# Side-chain choices in a minibinder against ATP adenylyltransferase

This site on ATP adenylyltransferase posed a problem of mixed chemistry. Nonpolar side chains lay among charged groups and loop backbone, so a binder had to cover greasy surface while leaving polar atoms with water or a hydrogen-bond partner.

Target sequence: MDHLWRDRMAYILGAAKPPEGMCVFCEAPRQADDAAVYILHRGRLAYVILNIFPYNTGHVMINPYAHIDSIEKLDDDALLEIMQLTQLSLAAIRRVSQPHGFNLGANLGKAAGGGIDQHFHFHIVPRWQGDTNFMPIVAHTRVLPENLDDLYRRLRPAFDEVAYEMKL

Starting binder, 88 residues: MTDERRKEIIRAAYELTEEVKDSEEMKRRLQEEYGVTEEEARELAQALAREFQGQDIDFERLGPFYVLFRALKFFRRAGPRRIKYLLQ

Co-folded model of the target and the binder:
């Protein structure tokens, strides 16, 4: 018990850097239980995951399985699939939440954040008219503390249905 | 904050992810039972957030206890041996 806590404490407290090559986006798809890590769909070269630090409700990310740090390093099949999974995500989220629009994009390079070993991830952020006041300055709004498990439970069946319809 | 204080807070928070339903309850328990301050929670939440590849995490909007709760709960639930060495 104590040695297990020592290793976690050293890492978590920043006293020791994590080992090179450890990446949450690499590790998440290695879990057998999709719900445990909020995976919404597994494609051949990329997967869709619910963001646990969302900008807005229903914020998802599309990640290649490959640990690469920039979009121009993806081959054509992966690029095509990421865009197909974008189409899947838009359709599934529309069924569940009826957003008024979306922001799509990625942050690339050190200036956008992260370390040397960044894992490319493509953001899909649902938007509603007036959501600029979505998170008022008043602390502890109820929107983001919502149970992500309830959101996952609504989104996963929609992803499954749309994927079947799209032959994905 | 001392290393011993960090260990105390992290252990308490990690165990609370199994007991409480949300970050608001964890916040109350940590504040009442351990006297955890916003600054202490922020320091620990920032350390854990580095594991999410520098995602833009808005601590003002989310709050440090939310970030701490979601990060620790993810590491607990991710459970496989490769991530377990970070949380065990």
């Amino acid at each position: 018990m104590d040695h297990l806590w020592r290793d976690r404490m050293a890492y978590i407290l920043g006293a020791a850097k994590p080992p090179e090559g450890m990446c949450v986006f690499c590790e998440a798809p290695r879990q057998a239980d999709d719900a445990a890590v909020y995976i919404l769909h597994r494609g051949r070269l990329a997967y869709v995951i619910l963001n646990i630090f969302p900008y807005n409700t229903g914020h998802v990310m599309i990640n290649p399985y490959a640990h690469i740090d920039s979009i121009e390093k993806l081959d054509d099949d992966a690029l095509l699939e990421i865009m197909q999974l974008t189409q899947l995500s838009l359709a599934a989220i529309r069924r569940v939440s009826q957003p008024h629009g979306f922001n799509l994009g990625a942050n690339l390079g050190k200036a956008a954040g992260g370390g040397i070993d960044q894992h490319f991830h493509f953001h899909i952020v649902p938007r509603w008219q007036g959501d600029t006041n979505f998170m008022p300055i008043v602390a502890h709004t109820r929107v983001l503390p919502e149970n992500l498990d309830d959101l996952y439970r609504r989104l996963r069946p929609a992803f499954d249905e749309v994927a079947y319809e799209m032959k994905l | 904050m001392t290393d011993e204080r960090r260990k105390e807070i992290i252990r308490a928070a990690y165990e609370l992810t199994e007991e409480v339903k949300d970050s608001e309850e964890m916040k109350r328990r940590l504040q009442e039972e351990y006297g955890v301050t916003e600054e202490e929670a922020r320091e620990l939440a920032q350390a854990l957030a580095r594991e999410f590849q520098g995602q833009d995490i808005d601590f003002e909007r989310l709050g440090p206890f939310y970030v701490l709760f979601r990060a620790l709960k993810f590491f607990r639930r991710a459970g496989p041996r490769r991530i377990k060495y970070l949380l065990q």

All structures and binding outcomes here came from computation, not experiment. Each candidate was made from the best design up to that point, called the baseline, and compared with it.

## p.Gln55Glu + p.Gln88Arg

The predicted interface for this pair was about as good as the baseline's. Binder loop residue Gln55 had hydrogen-bonded to target Asn51. In a shifted pose, Glu55 bonded instead to target Asn107, His121 and His123, apparently an even exchange of polar partners. Binder position 88 made no lasting contact in either form, and neither mutation was kept.

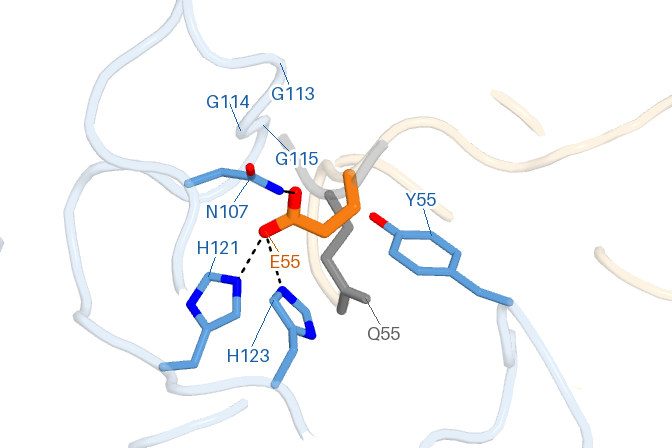
The p.Gln55Glu site, with the old side chain gray, the new one orange, and target residues including Asn107, His121 and His123 blue. The close-ups each come from a single predicted structure, whose polar contacts are dashed; the text counts only contacts that most of the models share.

## p.Arg70Phe

The p.Arg70Phe form was predicted to grip the target about as tightly. In binder helix 4, arginine had hydrogen-bonded to target Tyr38 and rested against Phe53 and Leu148. Phenylalanine lay against target Ile52 and Leu148, while binder Lys73 gained a salt bridge to target Asp149. These contacts may have offset the lost bond, and the baseline stood.

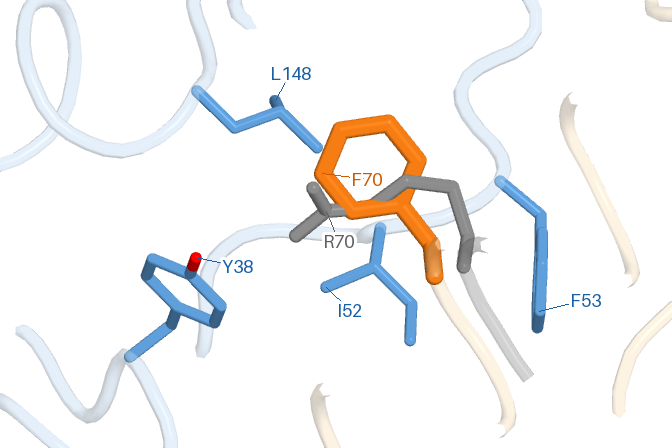
The p.Arg70Phe site with target Tyr38, Ile52, Phe53 and Leu148.

## p.Arg61Trp

This substitution was roughly neutral for predicted affinity. Binder loop residue Arg61 had hydrogen-bonded to the backbone of target Pro54 and Tyr55. The pose moved, and tryptophan settled against target Pro54, Asn56, Arg142 and Pro145. Ring packing seemed to compensate for the bonds without adding anything, so arginine stayed.

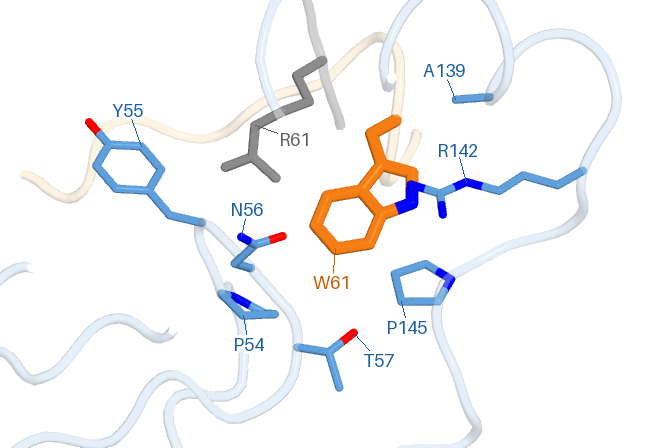
The p.Arg61Trp site with target Pro54, Tyr55, Asn56, Arg142 and Pro145.

## p.Glu15Trp + p.Phe74Val

For this pair, the model expected binding to fall sharply. Phe74 in binder helix 4 had touched target Val24, Val37 and Ile52, whereas binder Glu15 had no stable partner. Valine was plausibly too short for that nonpolar patch, but no reliable pose emerged and the two effects could not be separated. Both mutations were dropped.

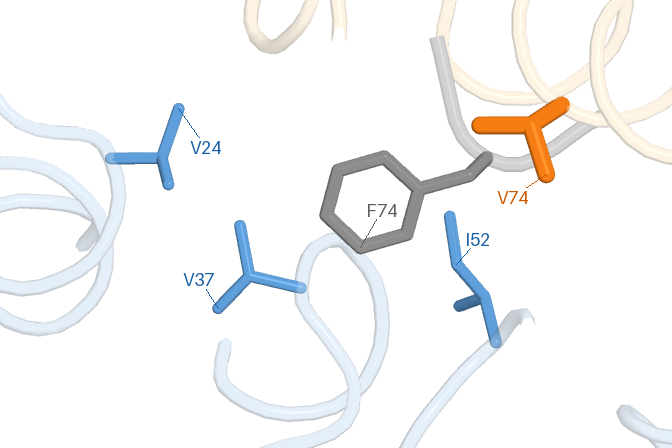
The p.Phe74Val site with target Val24, Val37 and Ile52.

## p.Ala78Leu + p.Arg82Tyr

When these mutations entered the baseline, predicted binding improved. Ala78 in binder helix 4 had only grazed the target, and Arg82 in helix 5 had made no lasting contact. In a shifted pose, leucine reached target Val24, Glu27 and Gln31. Tyrosine covered target Met22, Val24 and Glu27 and hydrogen-bonded to the backbone of Met22 and Cys23.

The pair probably helped by extending the interface over neighboring surface, although neither mutation was tested alone. Both were carried forward.

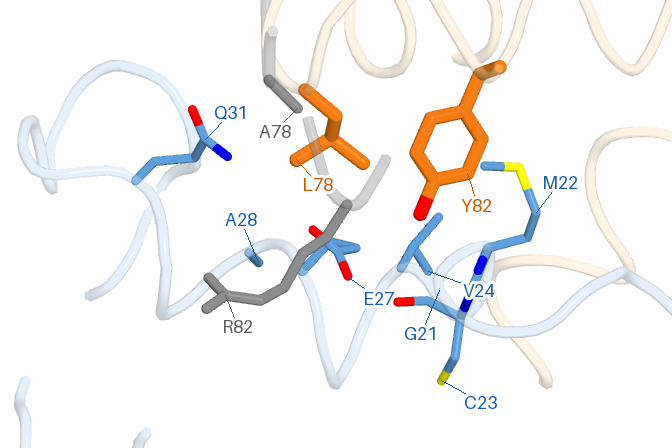
The p.Ala78Leu + p.Arg82Tyr sites with target Met22, Cys23, Val24, Glu27 and Gln31, the old binder overlaid on the new pose.

## p.Arg50Glu + p.Phe74Asn

Relative to the baseline, this candidate was predicted to bind far worse. Arg50 in binder helix 3 had only brushed target Ile116, while binder Phe74 had pressed against target Val37, Tyr38 and Ile52. There was no dependable new pose to inspect. A small polar amide seemed a poor replacement for the ring, consistent with the valine result, though the charge reversal may also have mattered. Neither mutation was kept.

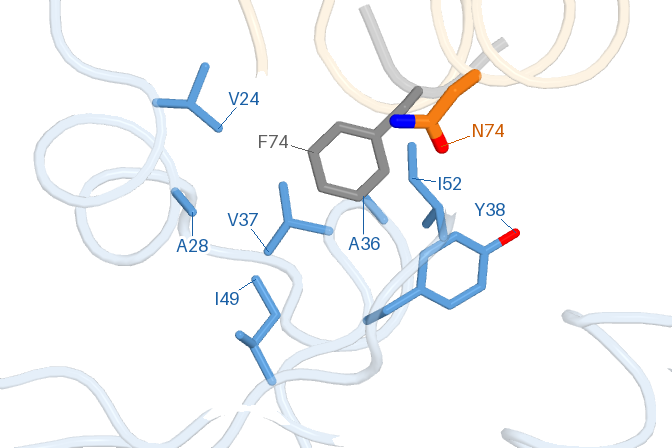
The p.Phe74Asn site with target Val24, Val37, Tyr38 and Ile52.

## p.Ala47Ser

The computed interface for p.Ala47Ser was likely on a par with the baseline's. Alanine in binder helix 3 had scarcely reached target Met9, and serine found no regular partner. Little seemed to depend on that marginal contact, and alanine remained.

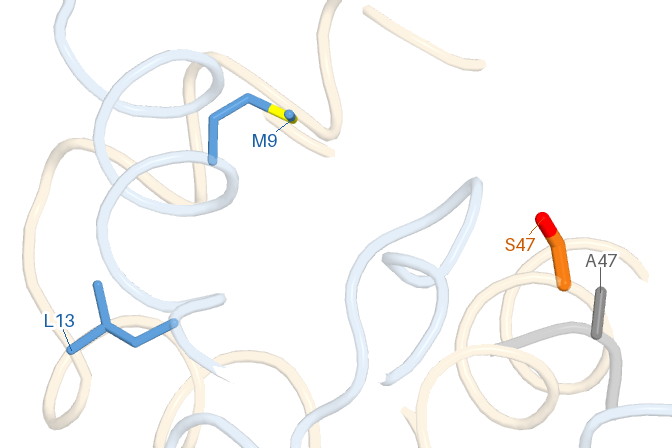
The p.Ala47Ser site with target Met9 and Leu13.

## p.Arg77His

The p.Arg77His form was predicted to grip the target more tightly. Arginine in binder helix 4 had leaned on target Ala36 and hydrogen-bonded to its backbone. Histidine, shorter and usually uncharged, kept only the packing. The contacts did not explain the gain, but the mutation joined the baseline.

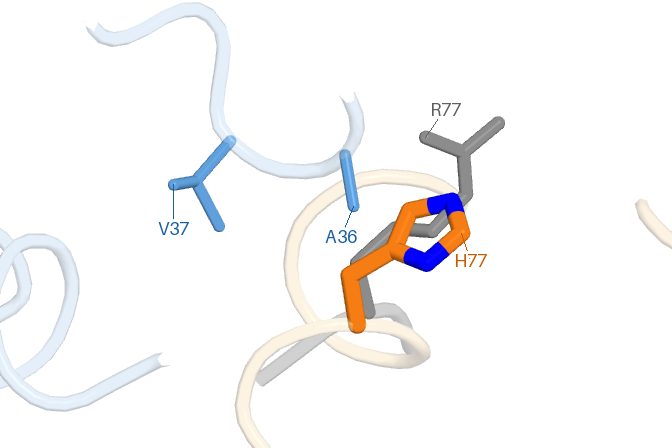
The p.Arg77His site with target Ala36 and Val37.

## p.Phe52Glu + p.Tyr82Leu

These substitutions greatly reduced predicted affinity. Phe52 in binder helix 3 had nestled among target Val24, Ile52 and Phe53; after the pose shifted, glutamate merely skimmed Gly114. Binder Leu82 touched target Ile12 and Met22 but lacked tyrosine's hydrogen bond to the backbone. A charge unsuited to the greasy cluster and the loss of the phenol could each have contributed, and the pair was discarded.

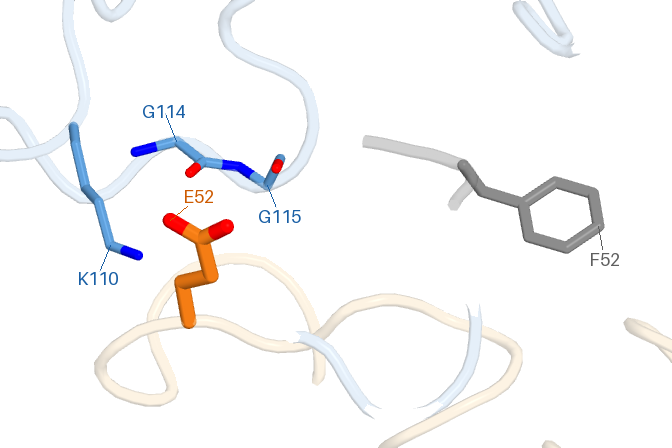
The p.Phe52Glu site with target Lys110, Gly114 and Gly115, the old binder overlaid on the new pose.

## p.Leu62Ile + p.Leu86Asp

The model expected binding to fall with this pair. Binder loop residue Leu62 had contacted target Phe53 and Pro145, and isoleucine, which branches nearer the backbone, held neither in the altered pose. Asp86 in binder helix 5 gained a salt bridge to target Arg6, but nearby binder Arg81 and Tyr82 lost their bonds to the target backbone. The losses apparently outweighed the new ion pair, and both leucines stayed.

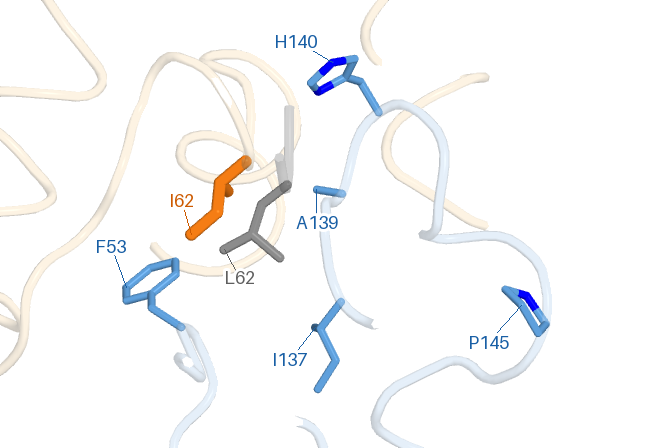
The p.Leu62Ile site with target Phe53, Ile137 and Pro145.

## p.Tyr66Trp

When p.Tyr66Trp was introduced, modelled binding declined. Tyrosine in binder helix 4 had hydrogen-bonded to the backbone of target Ile52 while resting on Pro145. Tryptophan lay against target Leu144 and Pro145 without that bond. Even added packing elsewhere did not compensate, suggesting that the hydroxyl or the smaller ring's fit mattered. Tyrosine was retained.

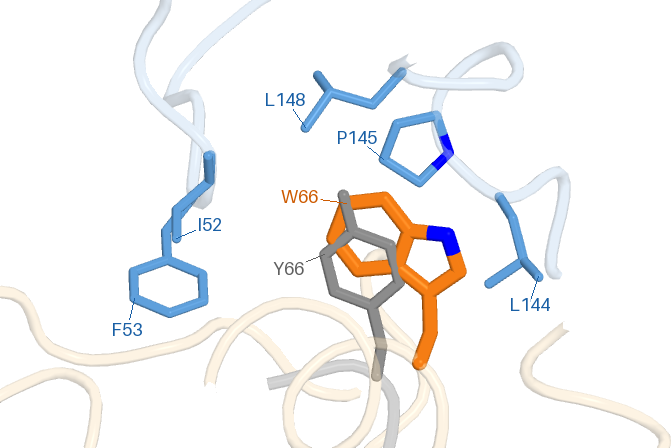
The p.Tyr66Trp site with target Ile52, Leu144 and Pro145.

## p.His77Phe + p.Tyr82His

Compared with the baseline, this candidate was expected to bind worse. Binder Phe77 touched target Ala36 as histidine had. In a shifted pose, binder His82 kept only target Glu27, giving up Val24 and both the packing and the hydrogen bond at Met22. That pointed toward position 82 without isolating it, and neither mutation was adopted.

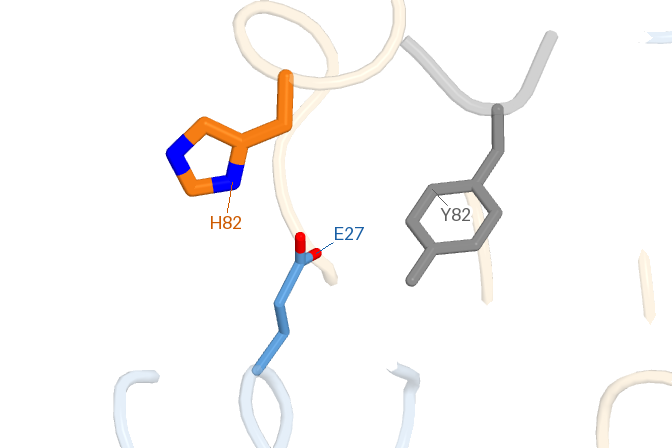
The p.Tyr82His site with target Glu27, the old binder overlaid on the new pose.

## p.Ala71Val + p.Tyr82Val

The predicted interface for this pair was far worse than the baseline's. Val71 in binder helix 4 made fuller contact with target Phe53 than alanine had, but binder Val82 hardly reached target Met22. The pose moved, separating binder Phe52 from target Phe53 and breaking binder Tyr66's hydrogen bond. Crowding at position 71, the missing ring at 82, or both could have been responsible. The baseline stood.

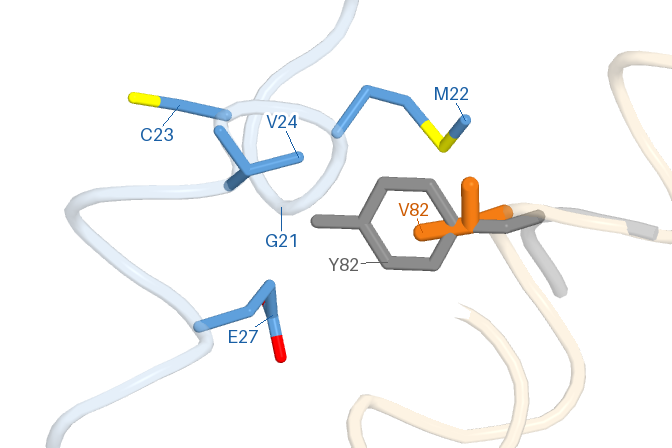
The p.Tyr82Val site with target Met22, Cys23, Val24 and Glu27.

## p.Glu51Phe

The p.Glu51Phe form was predicted to grip the target far more tightly. Glutamate in binder helix 3 had touched and hydrogen-bonded to target Tyr11. Phenylalanine instead met target loop residues Pro18 and Met22, whose nonpolar side chains suited an aromatic ring. Binder Arg6 and Leu44 also gained contact with target Met9. Burying this surface was probably worth more than the polar bond, and the mutation was carried forward.

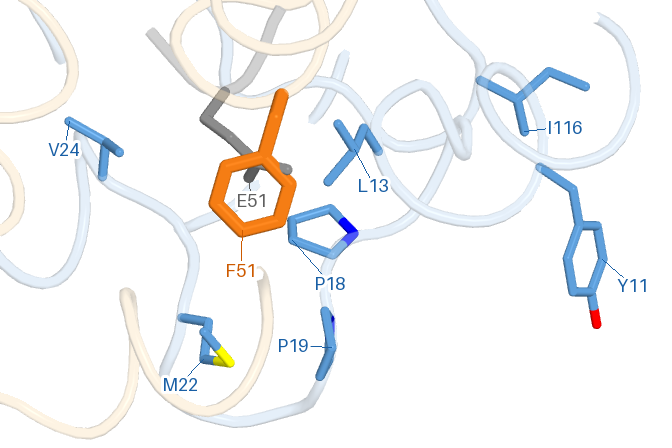
The p.Glu51Phe site with target Tyr11, Pro18 and Met22.

## p.Arg70Leu

This substitution left predicted affinity about the same. Binder Leu70 gave up the hydrogen bond to target Tyr38, kept Ile52 and Leu148, and added Phe53. As with phenylalanine here, binder Lys73 formed a salt bridge to target Asp149, suggesting a similar compensation. Arginine stayed.

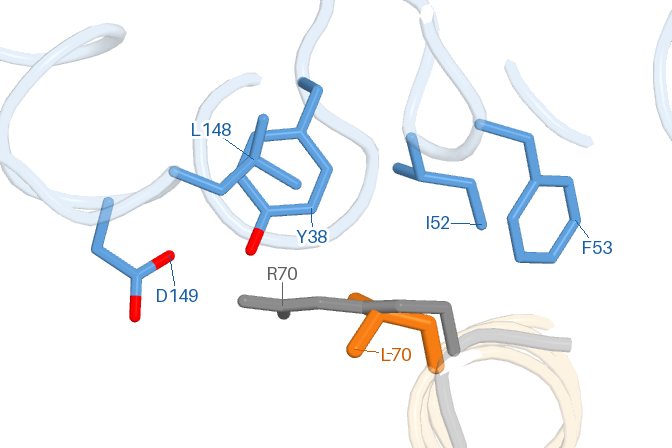
The p.Arg70Leu site with target Tyr38, Ile52, Phe53, Leu148 and Asp149.

## p.Glu51Phe + p.Arg77His + p.Ala78Leu + p.Arg82Tyr

The best design carried these four mutations. It had a confidently modelled interface and was predicted to bind far better than the start.

Final sequence: MTDERRKEIIRAAYELTEEVKDSEEMKRRLQEEYGVTEEEARELAQALARFFQGQDIDFERLGPFYVLFRALKFFRHLGPRYIKYLLQ

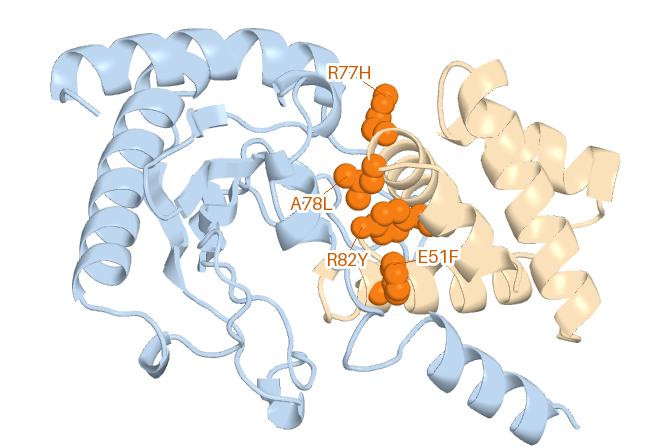
The whole final complex, with the target pale blue, the binder pale orange and side chains that differ from the start as orange spheres.

## What the predictions favored

The predictions favored a nonpolar core, with binder Phe52, Leu62 and Phe74 gathered around target Val24, Ile52 and Phe53. Beside it, they favored covering the target from Pro18 to Gln31 with binder Phe51, the clearest single gain, and the Leu78 and Tyr82 pair. Tyrosine suited binder positions 66 and 82, probably because it combined packing with a hydrogen bond to target backbone. Histidine was preferred to arginine at binder position 77 for unclear reasons, while 47, 55, 61, 70 and 88 tolerated the replacements tried.

The binder changes to avoid were tryptophan at 66 and, on the less certain evidence of paired mutations, small or polar residues at 74, an acid at 52, isoleucine at 62 and smaller replacements for Tyr82.